Minibinder design against a Weissella pyridoxamine 5'-phosphate oxidase family protein

Target sequence: MANFNEYVAAAGQLLVMATAVDNQPSTRIMGFAQSTEAPNKWYLVTDPASAKVAELDANSKVAFNTMMGEGGRRISSNKGTLVRSEKTWADVKHYFEENKGFMAGHPTPEQEIILELTFPSALLASFVEAPEVINF

Starting binder, 70 residues: SFFFLNFFFQSDGGNKKLDREQASYLIMYLELLAKMGYGVTIEDIKEAVRSMDIDPEVREEMLKFVETLQ

Predicted complex (target, then binder):
């Protein structure tokens, strides 16, 4: 687990999220934050009107790959579940508010919805050490 | 020049401009590259923002944000 959190810290709070509806995959870059509740529970913030929200209501199965950080460190999973959270911006803002780039892209985050990403396992990969599968 | 990153951050859902969220994520990624020692300067980031396919209002706001990064 300590190595996992090092990879999370390296990812710069950005990932590529893959969704699929009716066998049509789609990808986009999203900001994320690891929760203090569990290492494999991450929060994301999104416009409720975006097409990805409707896709998730139809199919919550997702895959992701974090952006590559120091040493080529990245986290990926093809077993993710992404759902609407019951949490509000007020509940999660402390994970995001010090990230000035995120805040610059989300000027009215209280009007957005919160998503929860969970995954039972992930691959840790880098240029500096052997890859590892982590089970939670 | 980091012009190639525009392709990476553009929407795959059509021929539309980057929105504010996407523009900010590109800036965040350039900051990450800078912290990893890839020689990314504030001027490189400004040049990337100037080359983005974004509305003028969004470009102005992103350039203001970049000025705060030193």

The site includes a largely nonpolar patch of target strands (L14, I29, M30, G31) and a helix and loop running from K100 to P107. The target's M67 to E70 loop borders it, as do charged residues such as D47, K52 and E112. The binder starts with its first helix across the site, its third helix against target K100, G101 and A104, and its N-terminal loop near target I29.

All structures and binding outcomes here come from computational prediction, not from the lab. Each trial modifies the running best, initially the starting binder, and is compared with it.

The first trial is Y29R, and predicted affinity is sharply down. Binder Y29, in the first helix, rests against target M67, whereas the arginine variant cannot be placed on the target with confidence. A methionine is plausibly better served by an aromatic face than by a flexible, charged side chain. The change is dropped.

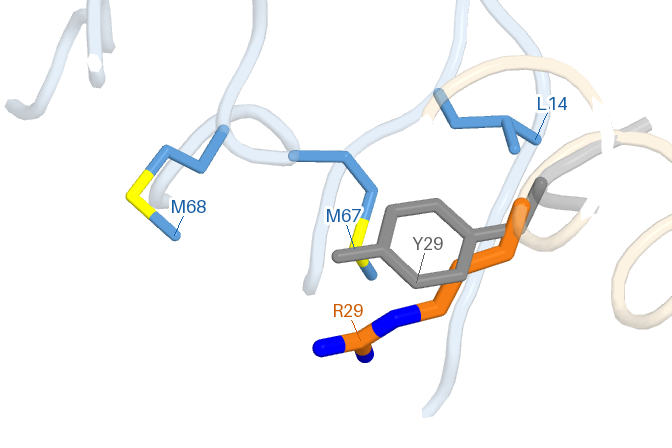
Y29R near target L14, M67 and M68, with the old side chain in gray, the new one in orange and target residues in blue. Throughout, dashed lines are the polar contacts of just the one model drawn; the discussion ignores those that don't recur across predictions.

The expectation for N15T is that it leaves binding about unchanged. Position 15 lies in the binder's N-terminal loop, and neither asparagine nor threonine makes a lasting target contact in this design. Binder F8 slips off target I29 at no evident cost. The starting binder remains the running best.

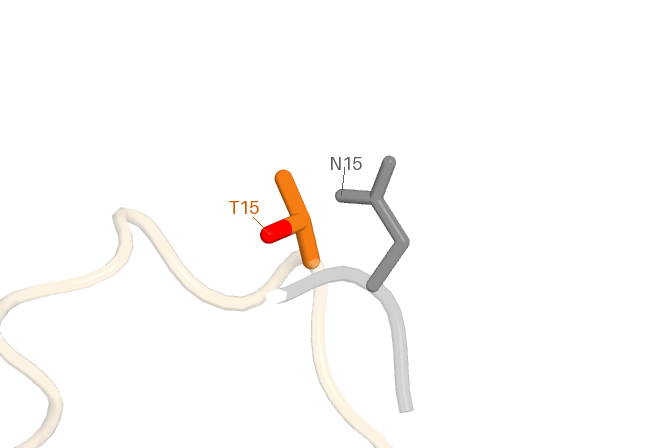
N15T, with no target residue close enough to be drawn.

What F65K does to predicted binding is reduce it greatly. Binder F65, in the third helix, lies over target K100, G101 and A104, and with lysine no reliable complex emerges. Glycine and alanine leave a shallow surface that a flat ring can cover. Lysine probably covers it poorly and would bring a positive charge near target K100. Phenylalanine stays.

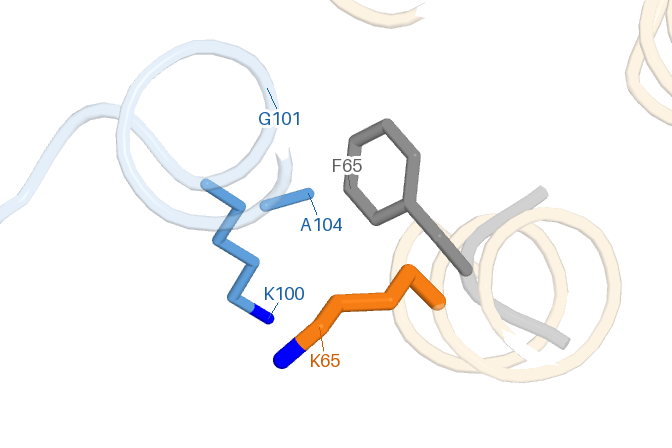
F65K beside target K100, G101 and A104.

For F8Q/S24N/F65I, modelled affinity falls steeply. The trial alters binder F8, which touches target I29 and M67; binder S24, which hydrogen bonds to the backbone of target G101; and the ring at binder position 65. The variant's placement is too uncertain to read new contacts. Removing aromatic surface is a likely cost, but the effects cannot be separated, and none of the changes is kept.

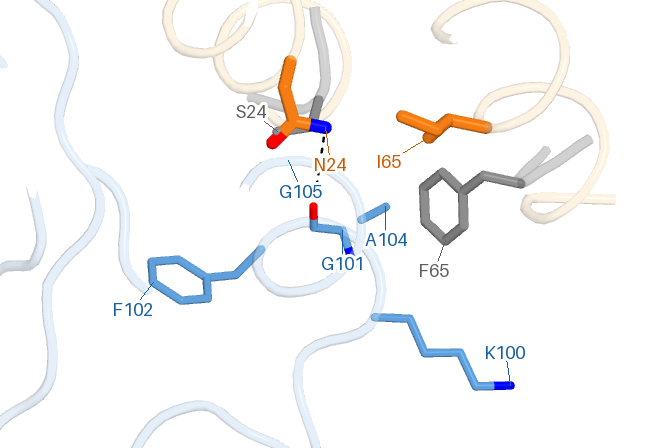
S24N and F65I near target K100, G101, F102, A104 and G105.

E21H is expected to strengthen binding. Binder E21, in the first helix, simply leans on target H106. Histidine keeps that contact and adds hydrogen bonds to target H106 and E112. Its ring can donate a hydrogen bond to a carboxylate, which a charged glutamate cannot, and this may explain the gain. Elsewhere, binder Y29 reaches target L14, while binder S24 and Y25 lose their bonds to the target backbone and binder F8 loosens from target I29. E21H becomes the running best.

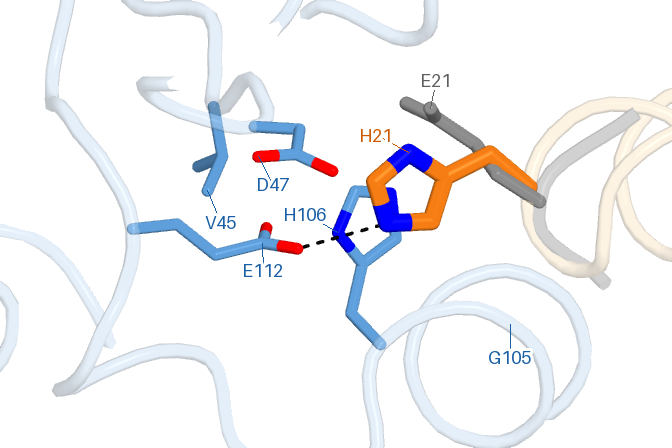
E21H among target V45, D47, G105, H106 and E112.

Relative to the running best, R20E/S24F/F65E greatly reduces predicted binding, and no dependable bound arrangement is found. Binder R20 normally hydrogen bonds to the backbone of target A104 and lies along G105 and P107, while binder S24 only grazes target G101, A104 and G105. Glutamate cannot replace arginine as a donor, phenylalanine may be too bulky at 24, and position 65 trades its ring for a charge. Any of these could be responsible, and all are discarded.

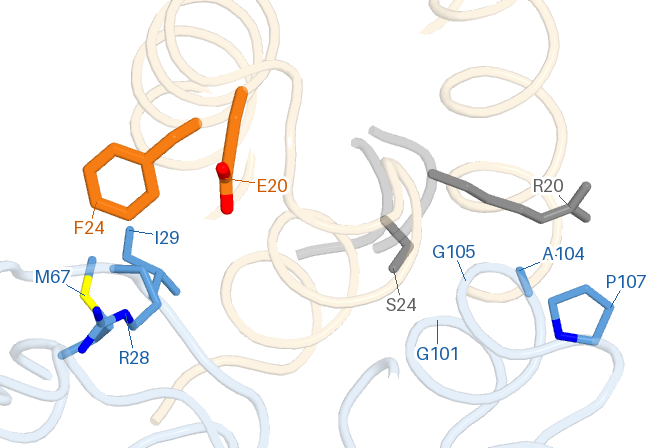
R20E and S24F laid onto the earlier design's pose, near target G101, A104, G105 and P107.

With A23L, computed affinity goes down. Neither alanine nor leucine at this position in the binder's first helix holds a contact with the target. Binder H21 loses its hydrogen bond to target H106, while binder Y25 gains packing against that residue. The larger side chain may shift the helix indirectly, but the contacts give no clear cause. Alanine is retained.

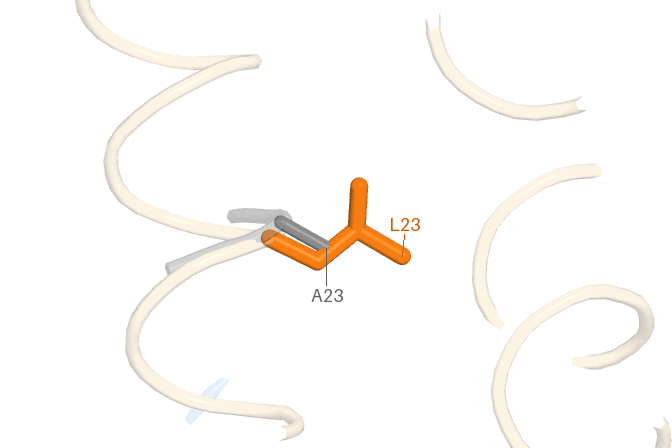
A23L, with no target residue near enough to be shown.

The prediction for F8M/S24M/L32Y is much weaker binding. In the running best, binder F8 brushes target I29, binder S24 sits by target G101, and binder L32 contacts target G12. The variant has no trustworthy position on the target. Positions 24 and 32 both face glycines, so larger side chains may run into the target backbone, though neither change is tested alone. The running best stands.

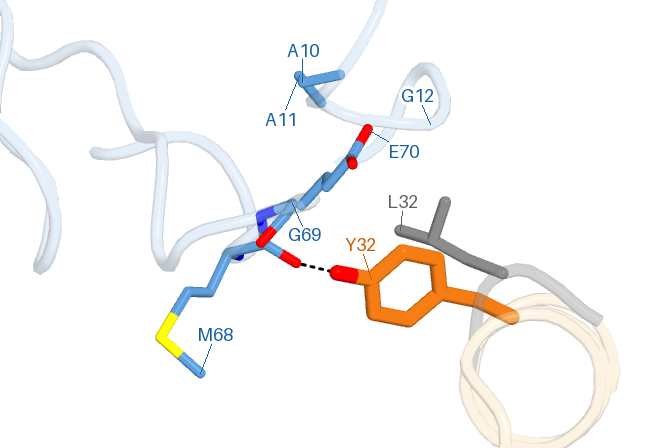
L32Y near target A10, A11, G12 and the M68 to E70 loop.

The effect of F9Y on modelled binding is to reduce it. Binder F9, in the N-terminal loop, sits against target I29, and tyrosine does not maintain that or any other target contact. The added hydroxyl may be ill suited to a greasy spot where it has no partner. The change is not kept.

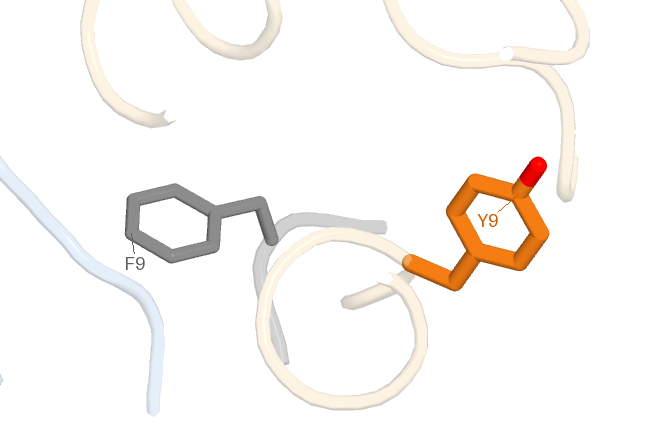
F9Y, with the old binder laid onto the new pose and no target residue close enough to be drawn.

Y25M sends predicted affinity far down. Binder Y25 reaches from the first helix onto target L14, I29, M30 and G31 and hydrogen bonds to target H106. Methionine keeps L14, I29 and M30 but loses G31 and the hydrogen bond. Binder M28 also leaves target F102, and binder R20 loses its bond to target A104. New bonds from binder H21 and S24 to the target backbone do not compensate. The pocket seems to need both the breadth of tyrosine's ring and the reach of its hydroxyl, so Y25 stays.

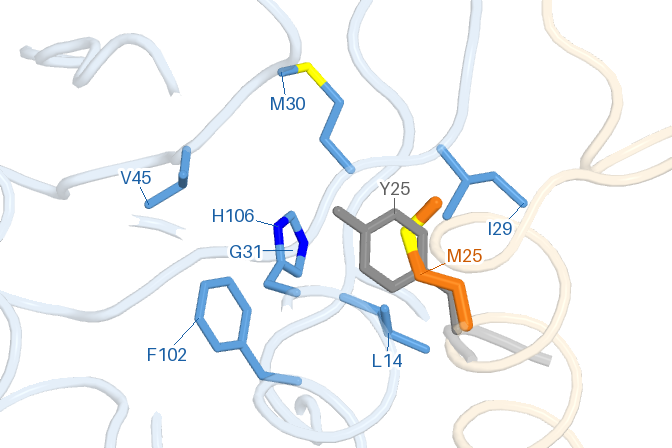
Y25M among target L14, I29, M30, G31, F102 and H106.

The expectation is that L18S/L32Q/M62L strengthens binding. Binder position 18 has no stable target contact before or after, and leucine at 62 touches target A104 as methionine did. At 32, packing on target G12 gives way to a hydrogen bond with the backbone of target A10, a natural job for a glutamine amide. Binder K17 also meets target D47 and E112, and binder Q22 bonds to the backbone of target I29, although binder R20 loses its bond to target A104. No single change can be credited. All three join E21H in the running best.

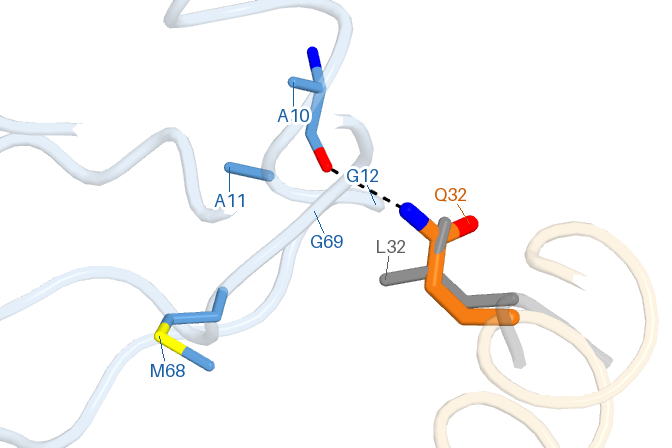
L32Q beside target A10, A11, G12, M68 and G69.

What K17N/S18A/H21E does to predicted binding is essentially nothing. Binder K17 lies against target D47 and E112, whereas asparagine hydrogen bonds to D47 and leaves E112. Binder position 18 stays out of contact. Glutamate at 21 gives up histidine's bond to target E112 and sits close to that like charge, but forms a salt bridge with target K52. Binder Y25 loses its packing on target H106. Gains and losses may cancel, which suggests histidine's advantage depends on its surroundings. The running best is unchanged.

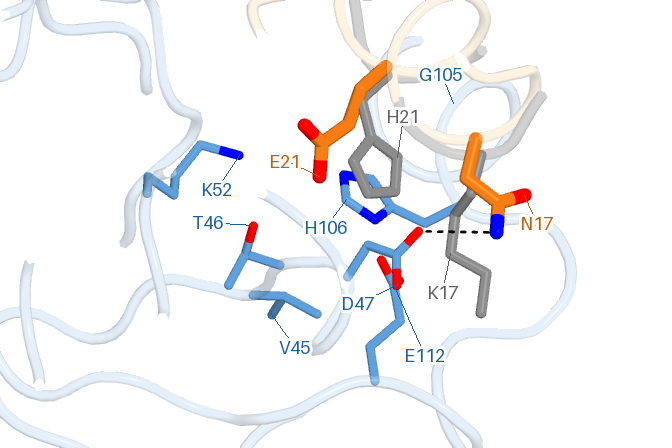
H21E and K17N near target D47, K52, H106 and E112.

For M28S, modelled affinity drops a long way. Binder M28, in the first helix, fills the space between target L14, G101 and F102, and serine hardly reaches any of them. The short, polar side chain probably leaves a hydrophobic hollow unfilled between the target's strand and helix. Methionine is kept.

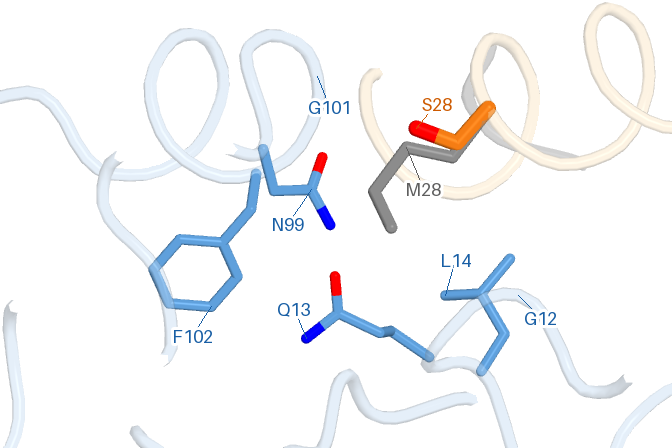
M28S facing target L14, G101 and F102.

Y25H/M36E/L62F is expected to weaken binding greatly. Histidine at binder position 25 still touches target L14, I29 and M30 and bonds to the I29 backbone, but loses tyrosine's contacts with G31, F102 and H106. Glutamate at 36 stays on target G69 and E70 and adds a bond to the E70 backbone, while phenylalanine at 62 remains on target A104. Binder K17 gains a salt bridge with target D47 but leaves E112. Given Y25M, losing the tyrosine is the likeliest cause, though it is not isolated here. The set is dropped.

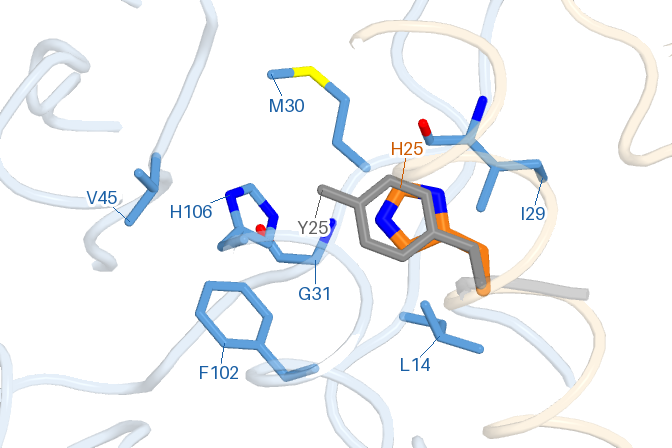
Y25H among target L14, I29, M30, G31, F102 and H106.

Against the running best, F65N cuts predicted binding heavily. Where the binder's phenylalanine spans target K100, G101 and A104, asparagine only skims A104. Since this neutral replacement fares poorly, as lysine does, the shared problem is probably the loss of broad nonpolar cover more than charge. F65 remains.

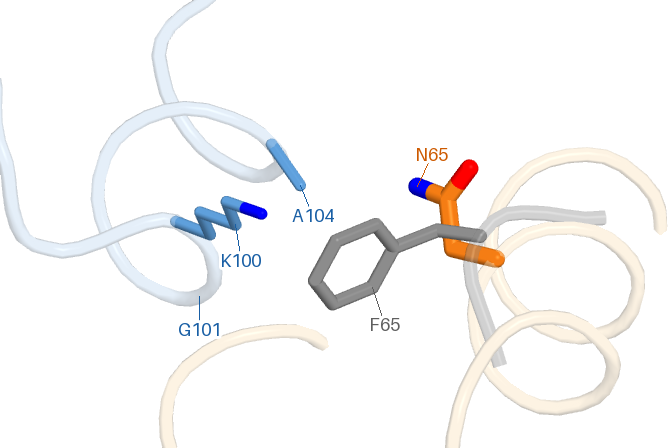
F65N next to target K100, G101 and A104.

With K17F/Q32E/L62R, computed affinity is sharply lower. Phenylalanine at binder position 17 keeps target D47 and E112 and adds P48, but offers those acids no positive charge. Glutamate at 32 loses the bond to target A10, consistent with its inability to donate to a backbone carbonyl. Arginine at 62 adds a bond to the backbone of target A104, while binder F65 loses target K100. The cost cannot be pinned on one change, and none is carried forward.

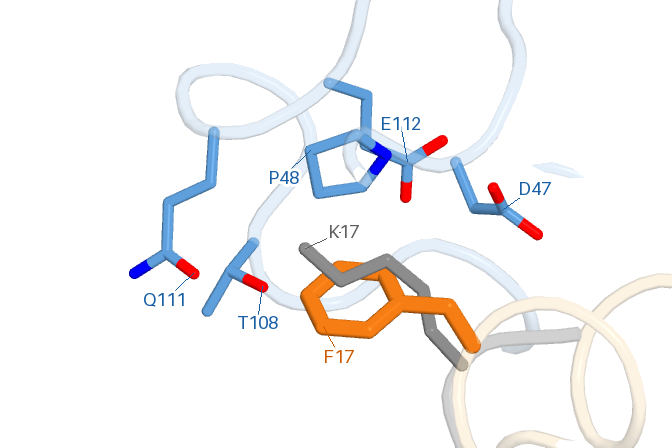
K17F near target D47, P48, T108, Q111 and E112.

The prediction is that Q10D/N15T/M36Q strengthens binding. Binder Q10 has no lasting target contact, but aspartate lies against target R28 and forms a salt bridge with K52. Binder N15 grazes target D47, whereas threonine hydrogen bonds to it and touches A49. Glutamine at 36 largely gives up methionine's contact with target G69 and E70. Binder S11 now bonds to the backbone of target T27, binder F8 takes over from F9 on target I29, and binder K17 leaves target E112. The N-terminal loop appears better anchored. N15T alone made little difference in the starting binder, so any benefit from it probably depends on the other changes. This variant becomes the running best.

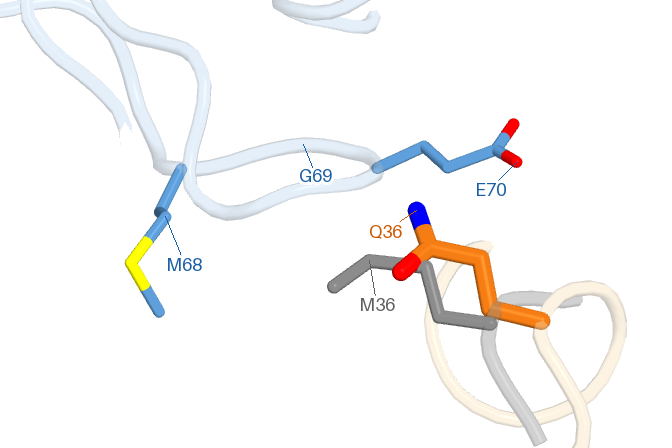
M36Q beside target M68, G69 and E70.

The best design overall is Q10D/N15T/L18S/E21H/L32Q/M36Q/M62L, with a confidently modelled interface and far better predicted binding than the start.

Final binder: SFFFLNFFFDSDGGTKKSDRHQASYLIMYLEQLAKQGYGVTIEDIKEAVRSMDIDPEVREELLKFVETLQ

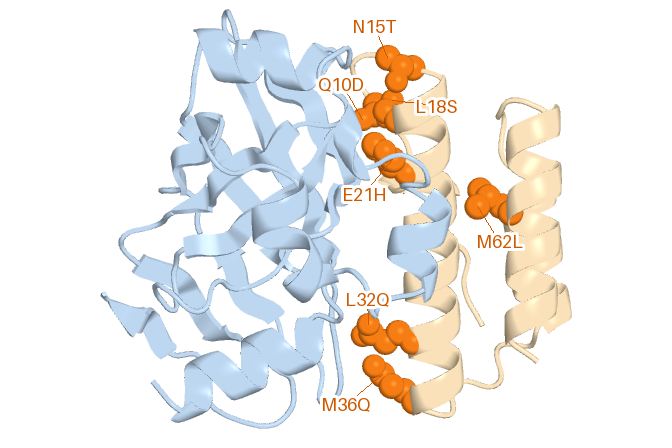
The whole final complex, with the target in pale blue, the binder in pale orange and side chains that differ from the start as orange spheres.

The predictions favor a nonpolar and aromatic core on this target. It consists of binder Y25 in the pocket between target L14, I29 and H106, a long hydrophobic residue at binder 28 against target L14 and F102, and aromatic rings at binder 29 and 65 over target M67 and the K100 to A104 surface. A phenylalanine from the binder's N-terminal loop covers target I29.

Around that core, they favor matched polar partners, led by binder H21 bonding to target H106 and E112. Support from combined changes extends to a donor at binder 32 for the target A10 backbone, an acid at binder 10 near target R28 and K52, and threonine at binder 15 by target D47. They disfavor shrinking the core side chains or giving them a charge, as well as leucine at binder 23 and tyrosine at binder 9. Less certainly, they also argue against bulk at binder 24 and an acid at binder 20 or 32.